Designing a minibinder against a Streptococcus N-acetyltransferase

The target is an N-acetyltransferase from Streptococcus: MFDDLPEWFGIPESTKEYIDTAGNQICLLAKDSQDYIGFMSLIETSEGFEIDCMGVLKSYQNQGIGSLMMDTLKEFARQKEKTALLVKTLSEAYPSSEYAKTRAFYEKMGFIKSRYLDIWGEELPCLEMSCQF

The starting binder is: FFFSFSASSFSNLTKEELEKIIEEEEKKAEESGELLIYIIAIEYFGGGEIEINLQIFRIPRKQ

This is the structural model for those sequences.
């Protein structure tokens, strides 16, 4: 998942170019005493932030790391006077137990289904979820 | 699940300040037995400028 971040906070050049192109300028890292174990990249929007990518190392999943990153994101967004968070994911029209778990996690964090979008083509049904605060 | 924790926040850190804070917190955690989770927010401004904010979650050892 991560490259063991060979530079301290070093963002790979390809990720930096993606962030610059998409307007994404914010990254959250989760770390325990020994390792970097989670990651979240953000795209700034007018109302808040869109979560572009998020992951936690498999051996650390289901230990609340994602919730801690989300809580930190919400506090960060409030400090920036933002009122909403967005995420795009596969909708229930794409049968997948893994994406169902992803949607359930966002729902637990206060996200609700907002819009069904036709931006990834018919084979990848896009669902936008939002969290207002 | 992390059901019980305390948290600290630090804003506008340099890389050196972040490293020093982590080092000090690890020493305290070694003595107290708490588990630490660091959430590090990095805001990138281009041209090599960054802003670092830190949240530290201290999770008591379960017993």
């Amino acid at each position: 998942m991560f490259d063991d971040l060979p530079e301290w906070f070093g963002i790979p050049e390809s990720t930096k170019e993606y962030i610059d192109t998409a307007g994404n300028q914010i990254c959250l890292l989760a770390k325990d005493s020994q390792d970097y174990i989670g990651f979240m990249s953000l795209i700034e929007t007018s109302e808040g932030f869109e979560i572009d990518c998020m992951g936690v190392l498999k051996s650390y999943q289901n230990q609340g790391i994602g919730s801690l990153m989300m809580d930190t994101l919400k506090e960060f967004a409030r400090q920036k006077e933002k009122t909403a968070l967005l995420v795009k994911t596969l909708s229930e029209a794409y049968p997948s137990s893994e994406y169902a778990k992803t949607r359930a996690f966002y729902e637990k964090m206060g996200f609700i289904k907002s819009r069904y979008l036709d931006i990834w083509g018919e084979e990848l049904p896009c669902l936008e979820m939002s969290c207002q605060f | 699940f992390f059901f019980s924790f305390s948290a600290s926040s630090f804003s506008n850190l340099t890389k050196e300040e972040l490293e020093k804070i982590i080092e000090e917190e690890e020493k305290k955690a070694e003595e107290s037995g708490e588990l630490l989770i660091y959430i590090i927010a990095i805001e990138y401004f281009g041209g090599g400028e960054i802003e670092i904010n830190l949240q530290i979650f201290r999770i008591p050892r379960k017993q």

All structures and binding effects here are computed, not measured, and may be mistaken.

The first trial gives the binder lysine in place of Glu30, isoleucine in place of Leu35, tyrosine in place of Ile40 and methionine in place of Gln55. Predicted binding declines. The binder shifts, with Tyr40 meeting target Phe9 and Lys31, and Met55 meeting target Thr72 and Glu75. These added contacts do not explain the loss. Only improvements carry forward, so the starting design stays.

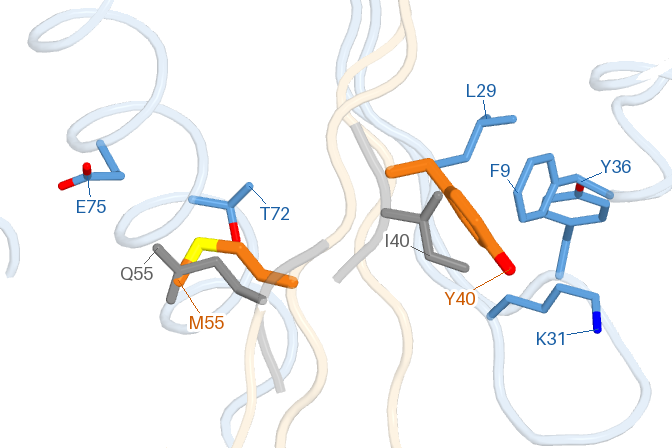
Tyrosine in place of Ile40 and methionine in place of Gln55, old side chains gray and new orange, with target Phe9, Lys31, Thr72 and Glu75 in blue. Only one of the repeated predictions is pictured each time, with dashes for its possible hydrogen bonds; the discussion ignores those that don't recur across predictions.

Alanine in place of Glu26, glutamine in place of Ile40 and tyrosine in place of Phe57 greatly weaken the modelled interaction. Tyr57 gains a hydrogen bond to target Thr72, but the binder's helix loses one to target Ser33. Gln40 keeps its backbone pairing with target Leu29, though a polar side chain may suit this strand position poorly.

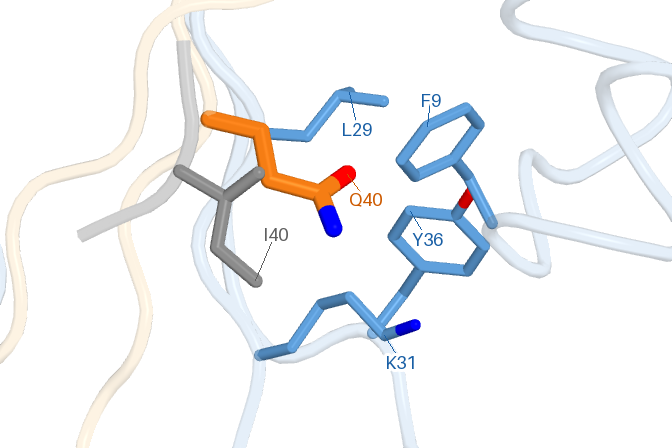
Glutamine in place of Ile40, with target Phe9 and Leu29.

With asparagine in place of Phe2, glutamate in place of Lys15, alanine in place of Glu26 and threonine in place of Ile42, binding is likely to be comparable. Thr42 leaves target Phe9 and switches backbone partner from Cys27 to Gln25. A salt bridge from Glu15 to target Lys16 may compensate.

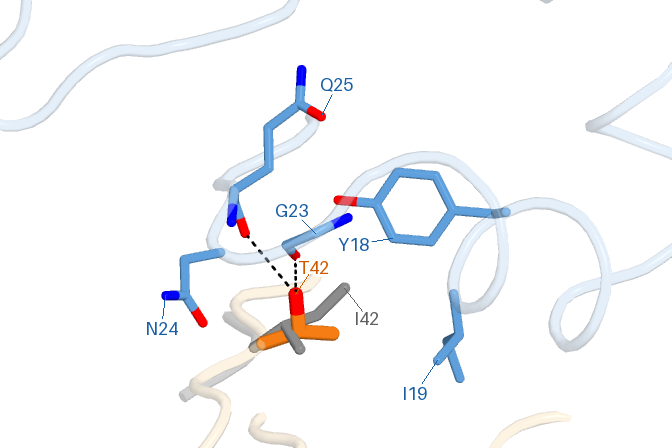
Threonine in place of Ile42, with target Tyr18 and Gln25.

If proline in place of Glu19, aspartate in place of Tyr38 and valine in place of Ile42 are introduced, the predicted verdict is impairment. Both strand positions keep their backbone bonds, but Val42 trades target Phe9 for Trp8, and Asp38 lacks the ring that lay against target Lys31 and Asp32.

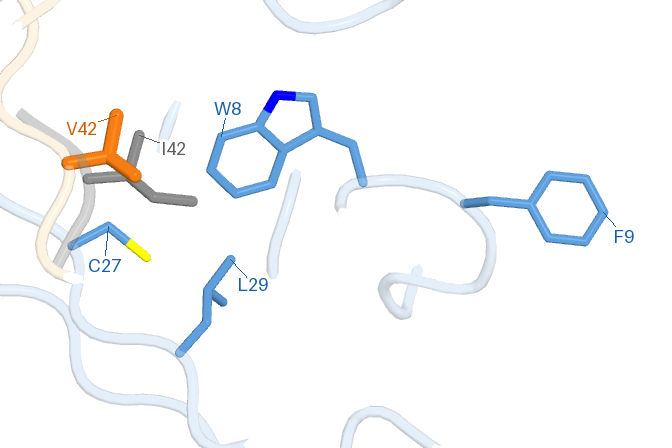
Valine in place of Ile42, with target Trp8 and Phe9.

Against the best design so far, the variant with tyrosine in place of Ile39, valine in place of Ile42 and isoleucine in place of Glu43 loses heavily on predicted affinity. Tyr39 reaches target Leu73 and Phe76 but leaves Ala30 and Met69, perhaps because of its bulk. Position 43 also loses its salt bridge to target Lys80.

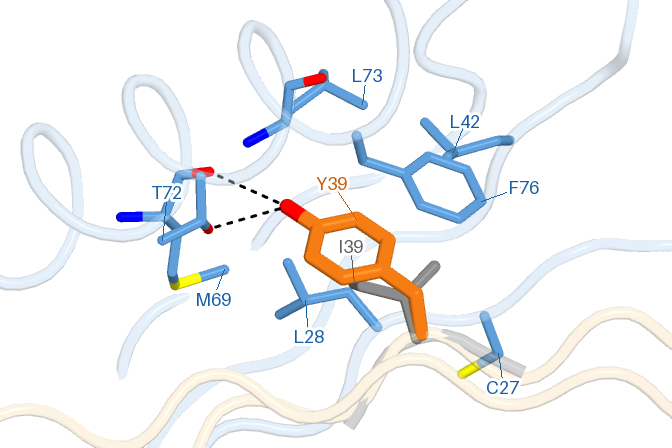
Tyrosine in place of Ile39, with target Met69, Leu73 and Phe76.

With isoleucine in place of Phe1, tyrosine in place of Phe2, leucine in place of Lys15 and alanine in place of Ile42, expected affinity sinks far below the best design so far. Ala42 still pairs with target Cys27 but seems too short to reach target Phe9. The shifted binder also brings its Glu43 near the like-charged target Glu44.

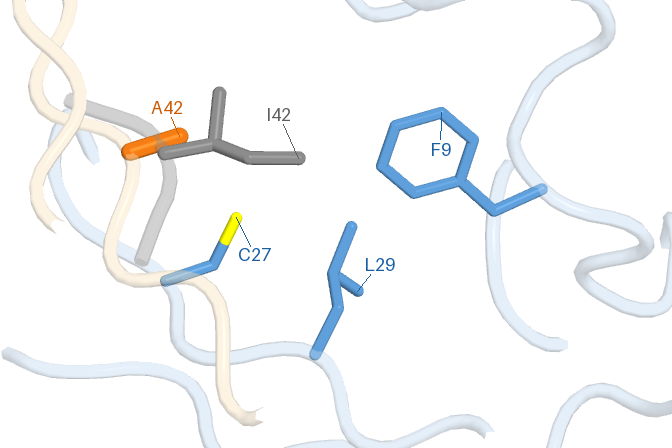
Alanine in place of Ile42, with target Phe9 and Cys27.

The binder next receives isoleucine in place of Phe2, tyrosine in place of Leu36, valine in place of Ile39 and lysine in place of Glu43. The computed outcome is a decline. Val39 loses target Ala30, Met69 and Thr72, and reversing the charge at position 43 removes the salt bridge to target Lys80.

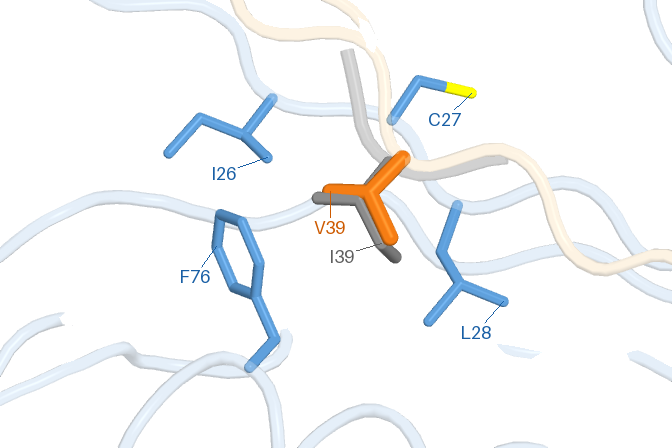
Valine in place of Ile39, with target Leu28 and Phe76.

Tryptophan in place of Phe2, leucine in place of Lys15, valine in place of Ile39 and serine in place of Tyr44 leave predicted binding about the same. Here Val39 retains target Leu28, Met69 and Thr72, and Ser44 preserves the backbone bond to target Gln25. Valine may be tolerable when it stays in this largely hydrophobic patch.

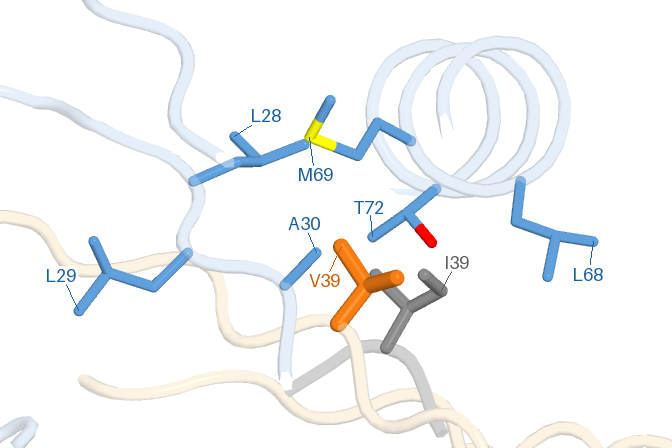
Valine in place of Ile39, with target Leu28, Met69 and Thr72.

With valine in place of Ile37, leucine in place of Ile42 and leucine in place of Glu43, binding is expected to be much poorer. Val37 only grazes target Ile65 and Leu68, Leu42 loses target Phe9, and Leu43 exchanges the salt bridge for contact with target Phe76. Hydrophobicity alone seems insufficient along this strand.

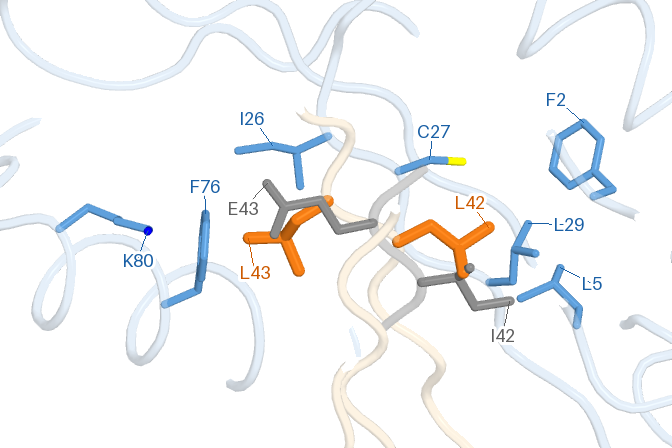
Leucine in place of both Ile42 and Glu43, with target Cys27, Phe76 and Lys80.

If tyrosine in place of Phe5, phenylalanine in place of Tyr44, tyrosine in place of Phe57 and arginine in place of Lys62 are introduced, the predicted verdict is improvement. Tyr5 and Tyr57 both rest on target Leu68 and add hydrogen bonds to target Asp71 and Thr72, respectively. Phe44, lacking the hydroxyl, settles among target Phe2, Leu5 and Ile19, while Arg62 makes no lasting contact. No single change can be credited, and all four carry forward.

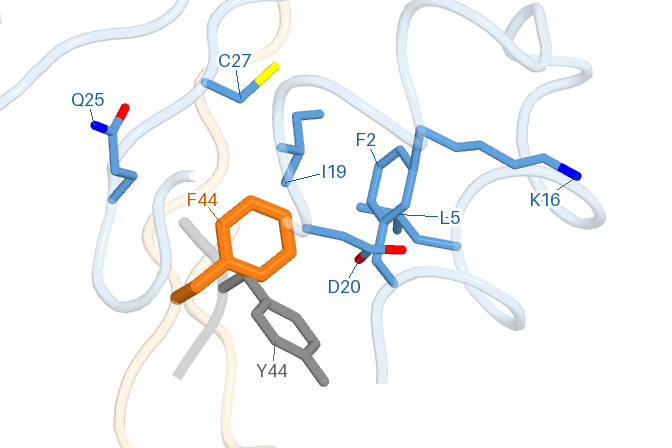
Phenylalanine in place of Tyr44, with target Phe2, Leu5 and Ile19.

Against this new best design so far, the variant with valine in place of Tyr38, glutamine in place of Ile40 and arginine in place of Ala41 loses heavily on modelled affinity. Arg41 adds contact with target Ile26 and Phe76. That may be outweighed by Gln40 leaving target Phe9 and Val38 no longer covering target Lys31 and Asp32.

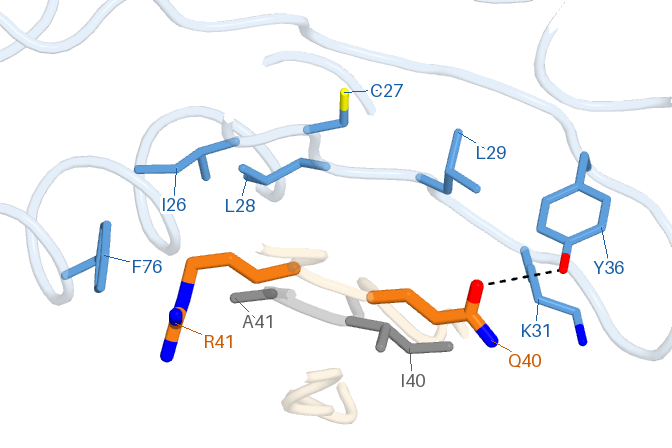
Glutamine in place of Ile40 and arginine in place of Ala41, with target Ile26, Tyr36 and Phe76.

With tryptophan in place of Ile37, glutamine in place of Glu43, asparagine in place of Phe45 and alanine in place of Tyr57, expected affinity falls sharply. Ala57 loses the hydrogen bond to target Thr72, and Gln43 reduces the salt bridge with target Lys80 to a hydrogen bond. Trp37 spreads onto target Gln63 and Gly64, apparently without making up the difference.

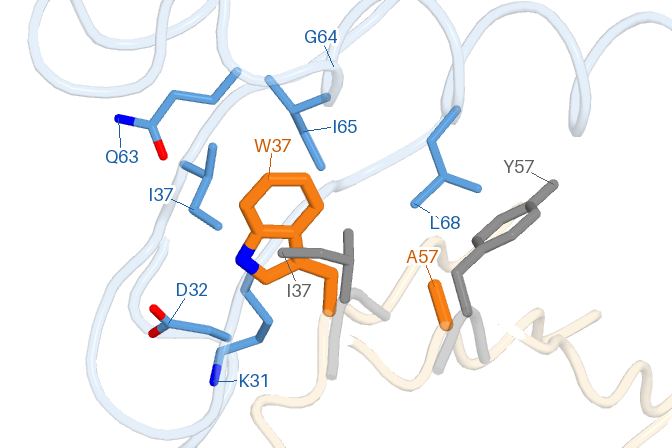
Tryptophan in place of Ile37 and alanine in place of Tyr57, with target Gln63, Ile65 and Leu68.

The binder is given valine in place of Leu18, serine in place of Glu26 and threonine in place of Gly46. Predicted binding is essentially unchanged. On the helix, Val18 loses target Phe9 while Ser26 still touches target Ser33. A new contact between Thr46 and target Gly23 may offset the loss.

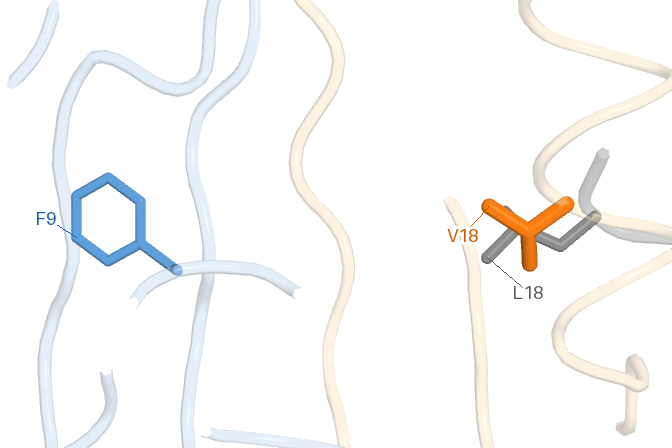
Valine in place of Leu18, with target Phe9.

Tyrosine in place of Ile39, isoleucine in place of Phe44 and glycine in place of Ile52 greatly weaken the computed interaction. The binder docks differently, with Tyr39 again reaching target Leu73 and Phe76, and Ile44 away from target Phe2, Leu5 and Ile19. Position 52 has no lasting contact before or after, but glycine may destabilize its strand.

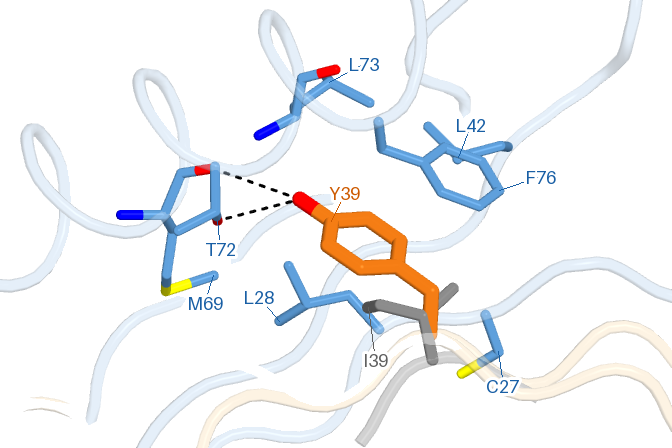
Tyrosine in place of Ile39, with target Leu28, Leu73 and Phe76.

With arginine in place of Ala41, leucine in place of Phe44 and histidine in place of Phe45, binding is predicted to be better. Where alanine met only target Leu28, the long Arg41 side chain also lies along Ile26 and Phe76. Leu44 keeps only target Gln25, His45 makes no lasting contact, and binder Glu43 loses its salt bridge. Arg41 plausibly helps, although it also appeared in a much weaker-predicted variant. All three changes carry forward.

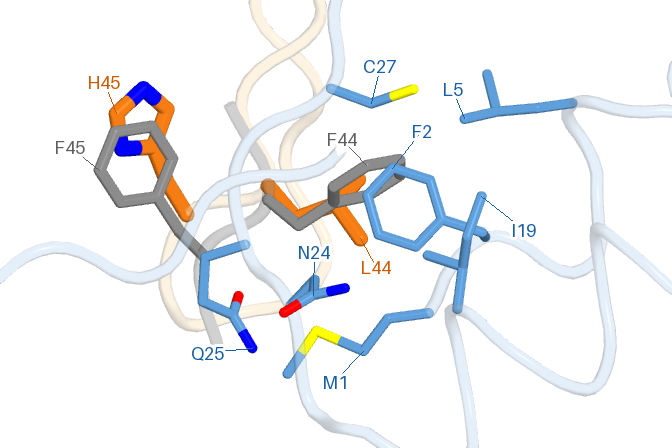
Leucine in place of Phe44 and histidine in place of Phe45, with target Phe2, Ile19 and Gln25.

If tyrosine in place of Lys15, aspartate in place of Glu26, valine in place of Leu36 and glutamine in place of Glu43 are introduced, the predicted verdict is little change. Tyr15 leaves target Trp8, Asp26 loses the hydrogen bond to target Ser33, and Gln43 keeps target Ile26 but not Phe76. The lost contacts appear dispensable here.

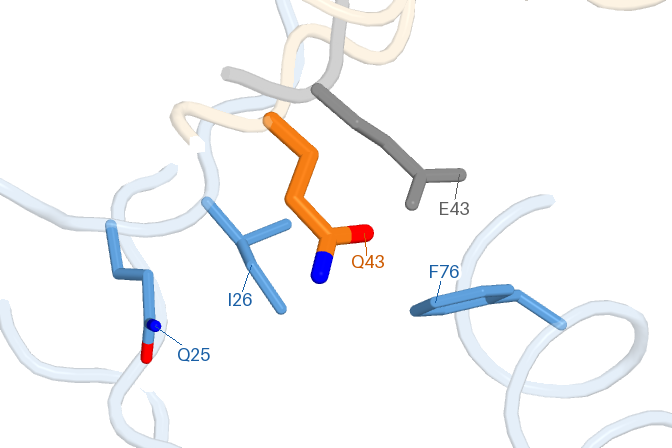
Glutamine in place of Glu43, with target Ile26 and Phe76.

Against the best design so far, the variant with aspartate in place of Asn12, arginine in place of Lys27 and phenylalanine in place of Leu44 loses heavily on predicted affinity. Of these, only Phe44 steadily touches the target, adding Met1, Phe2 and Ile19. The cost may lie in the binder's shift, which parts Ile39 from target Leu28 and breaks the bond from Tyr5 to target Asp71.

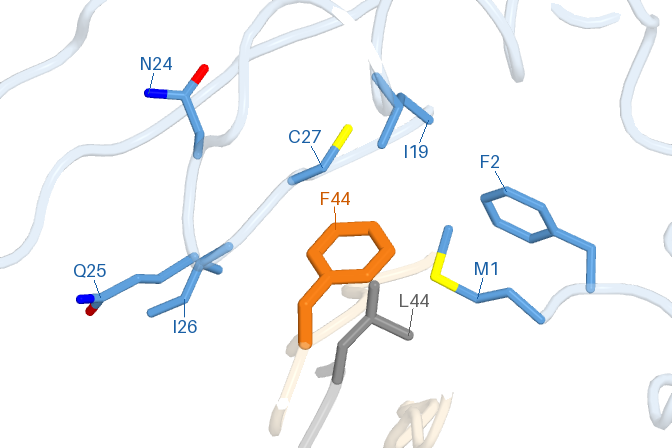
Phenylalanine in place of Leu44, with target Met1, Phe2 and Ile19.

With leucine in place of Lys15, tryptophan in place of Tyr38, valine in place of Ile39 and phenylalanine in place of Leu44, expected affinity sinks below the best design so far. Trp38 preserves tyrosine's contacts and Phe44 gains hydrophobic ones. Val39, however, loses target Ala30 and Leu68, which may contribute to the decline.

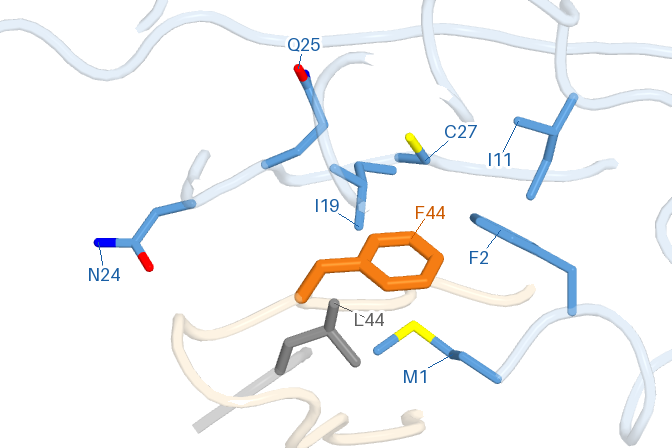
Phenylalanine in place of Leu44, with target Phe2, Ile11 and Ile19.

The best design overall differs from the start by Tyr5, Arg41, Leu44, His45, Tyr57 and Arg62: FFFSYSASSFSNLTKEELEKIIEEEEKKAEESGELLIYIIRIELHGGGEIEINLQIYRIPRRQ

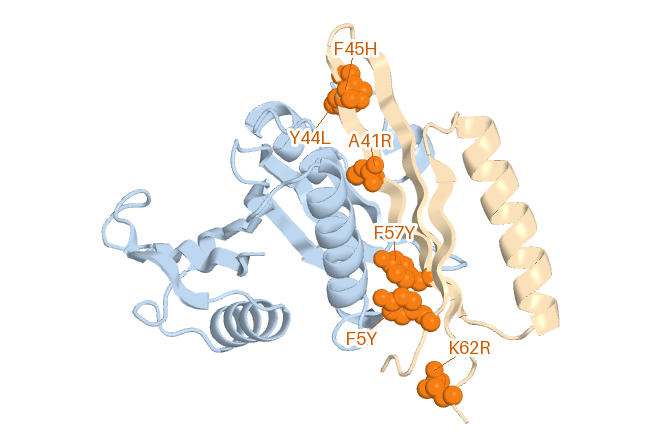
The final complex, target pale blue and binder pale orange, with side chains that differ from the start as orange spheres.

The predictions favor a binder strand whose positions 38, 40, 42 and 44 pair through the backbone with target Lys31, Leu29, Cys27 and Gln25. Side-chain preferences are inferences, since changes always come in groups. They point to isoleucine at 37 and 39 against the target helix around Leu68, an aromatic ring at 38 over target Lys31, and isoleucine at 40 and 42 beside target Phe9. They also favor a long side chain at 41 reaching target Phe76, accompanied by leucine at 44, and tyrosines at 5 and 57 bonding to target Asp71 and Thr72.

Binder helix positions 15 and 26 look more forgiving. The predictions argue against tyrosine at 39, glutamine at 40 and small side chains at 38, and replacing Ile42 at best breaks even. Extra contacts from a larger residue seem to offer little when the existing strand contacts are disturbed.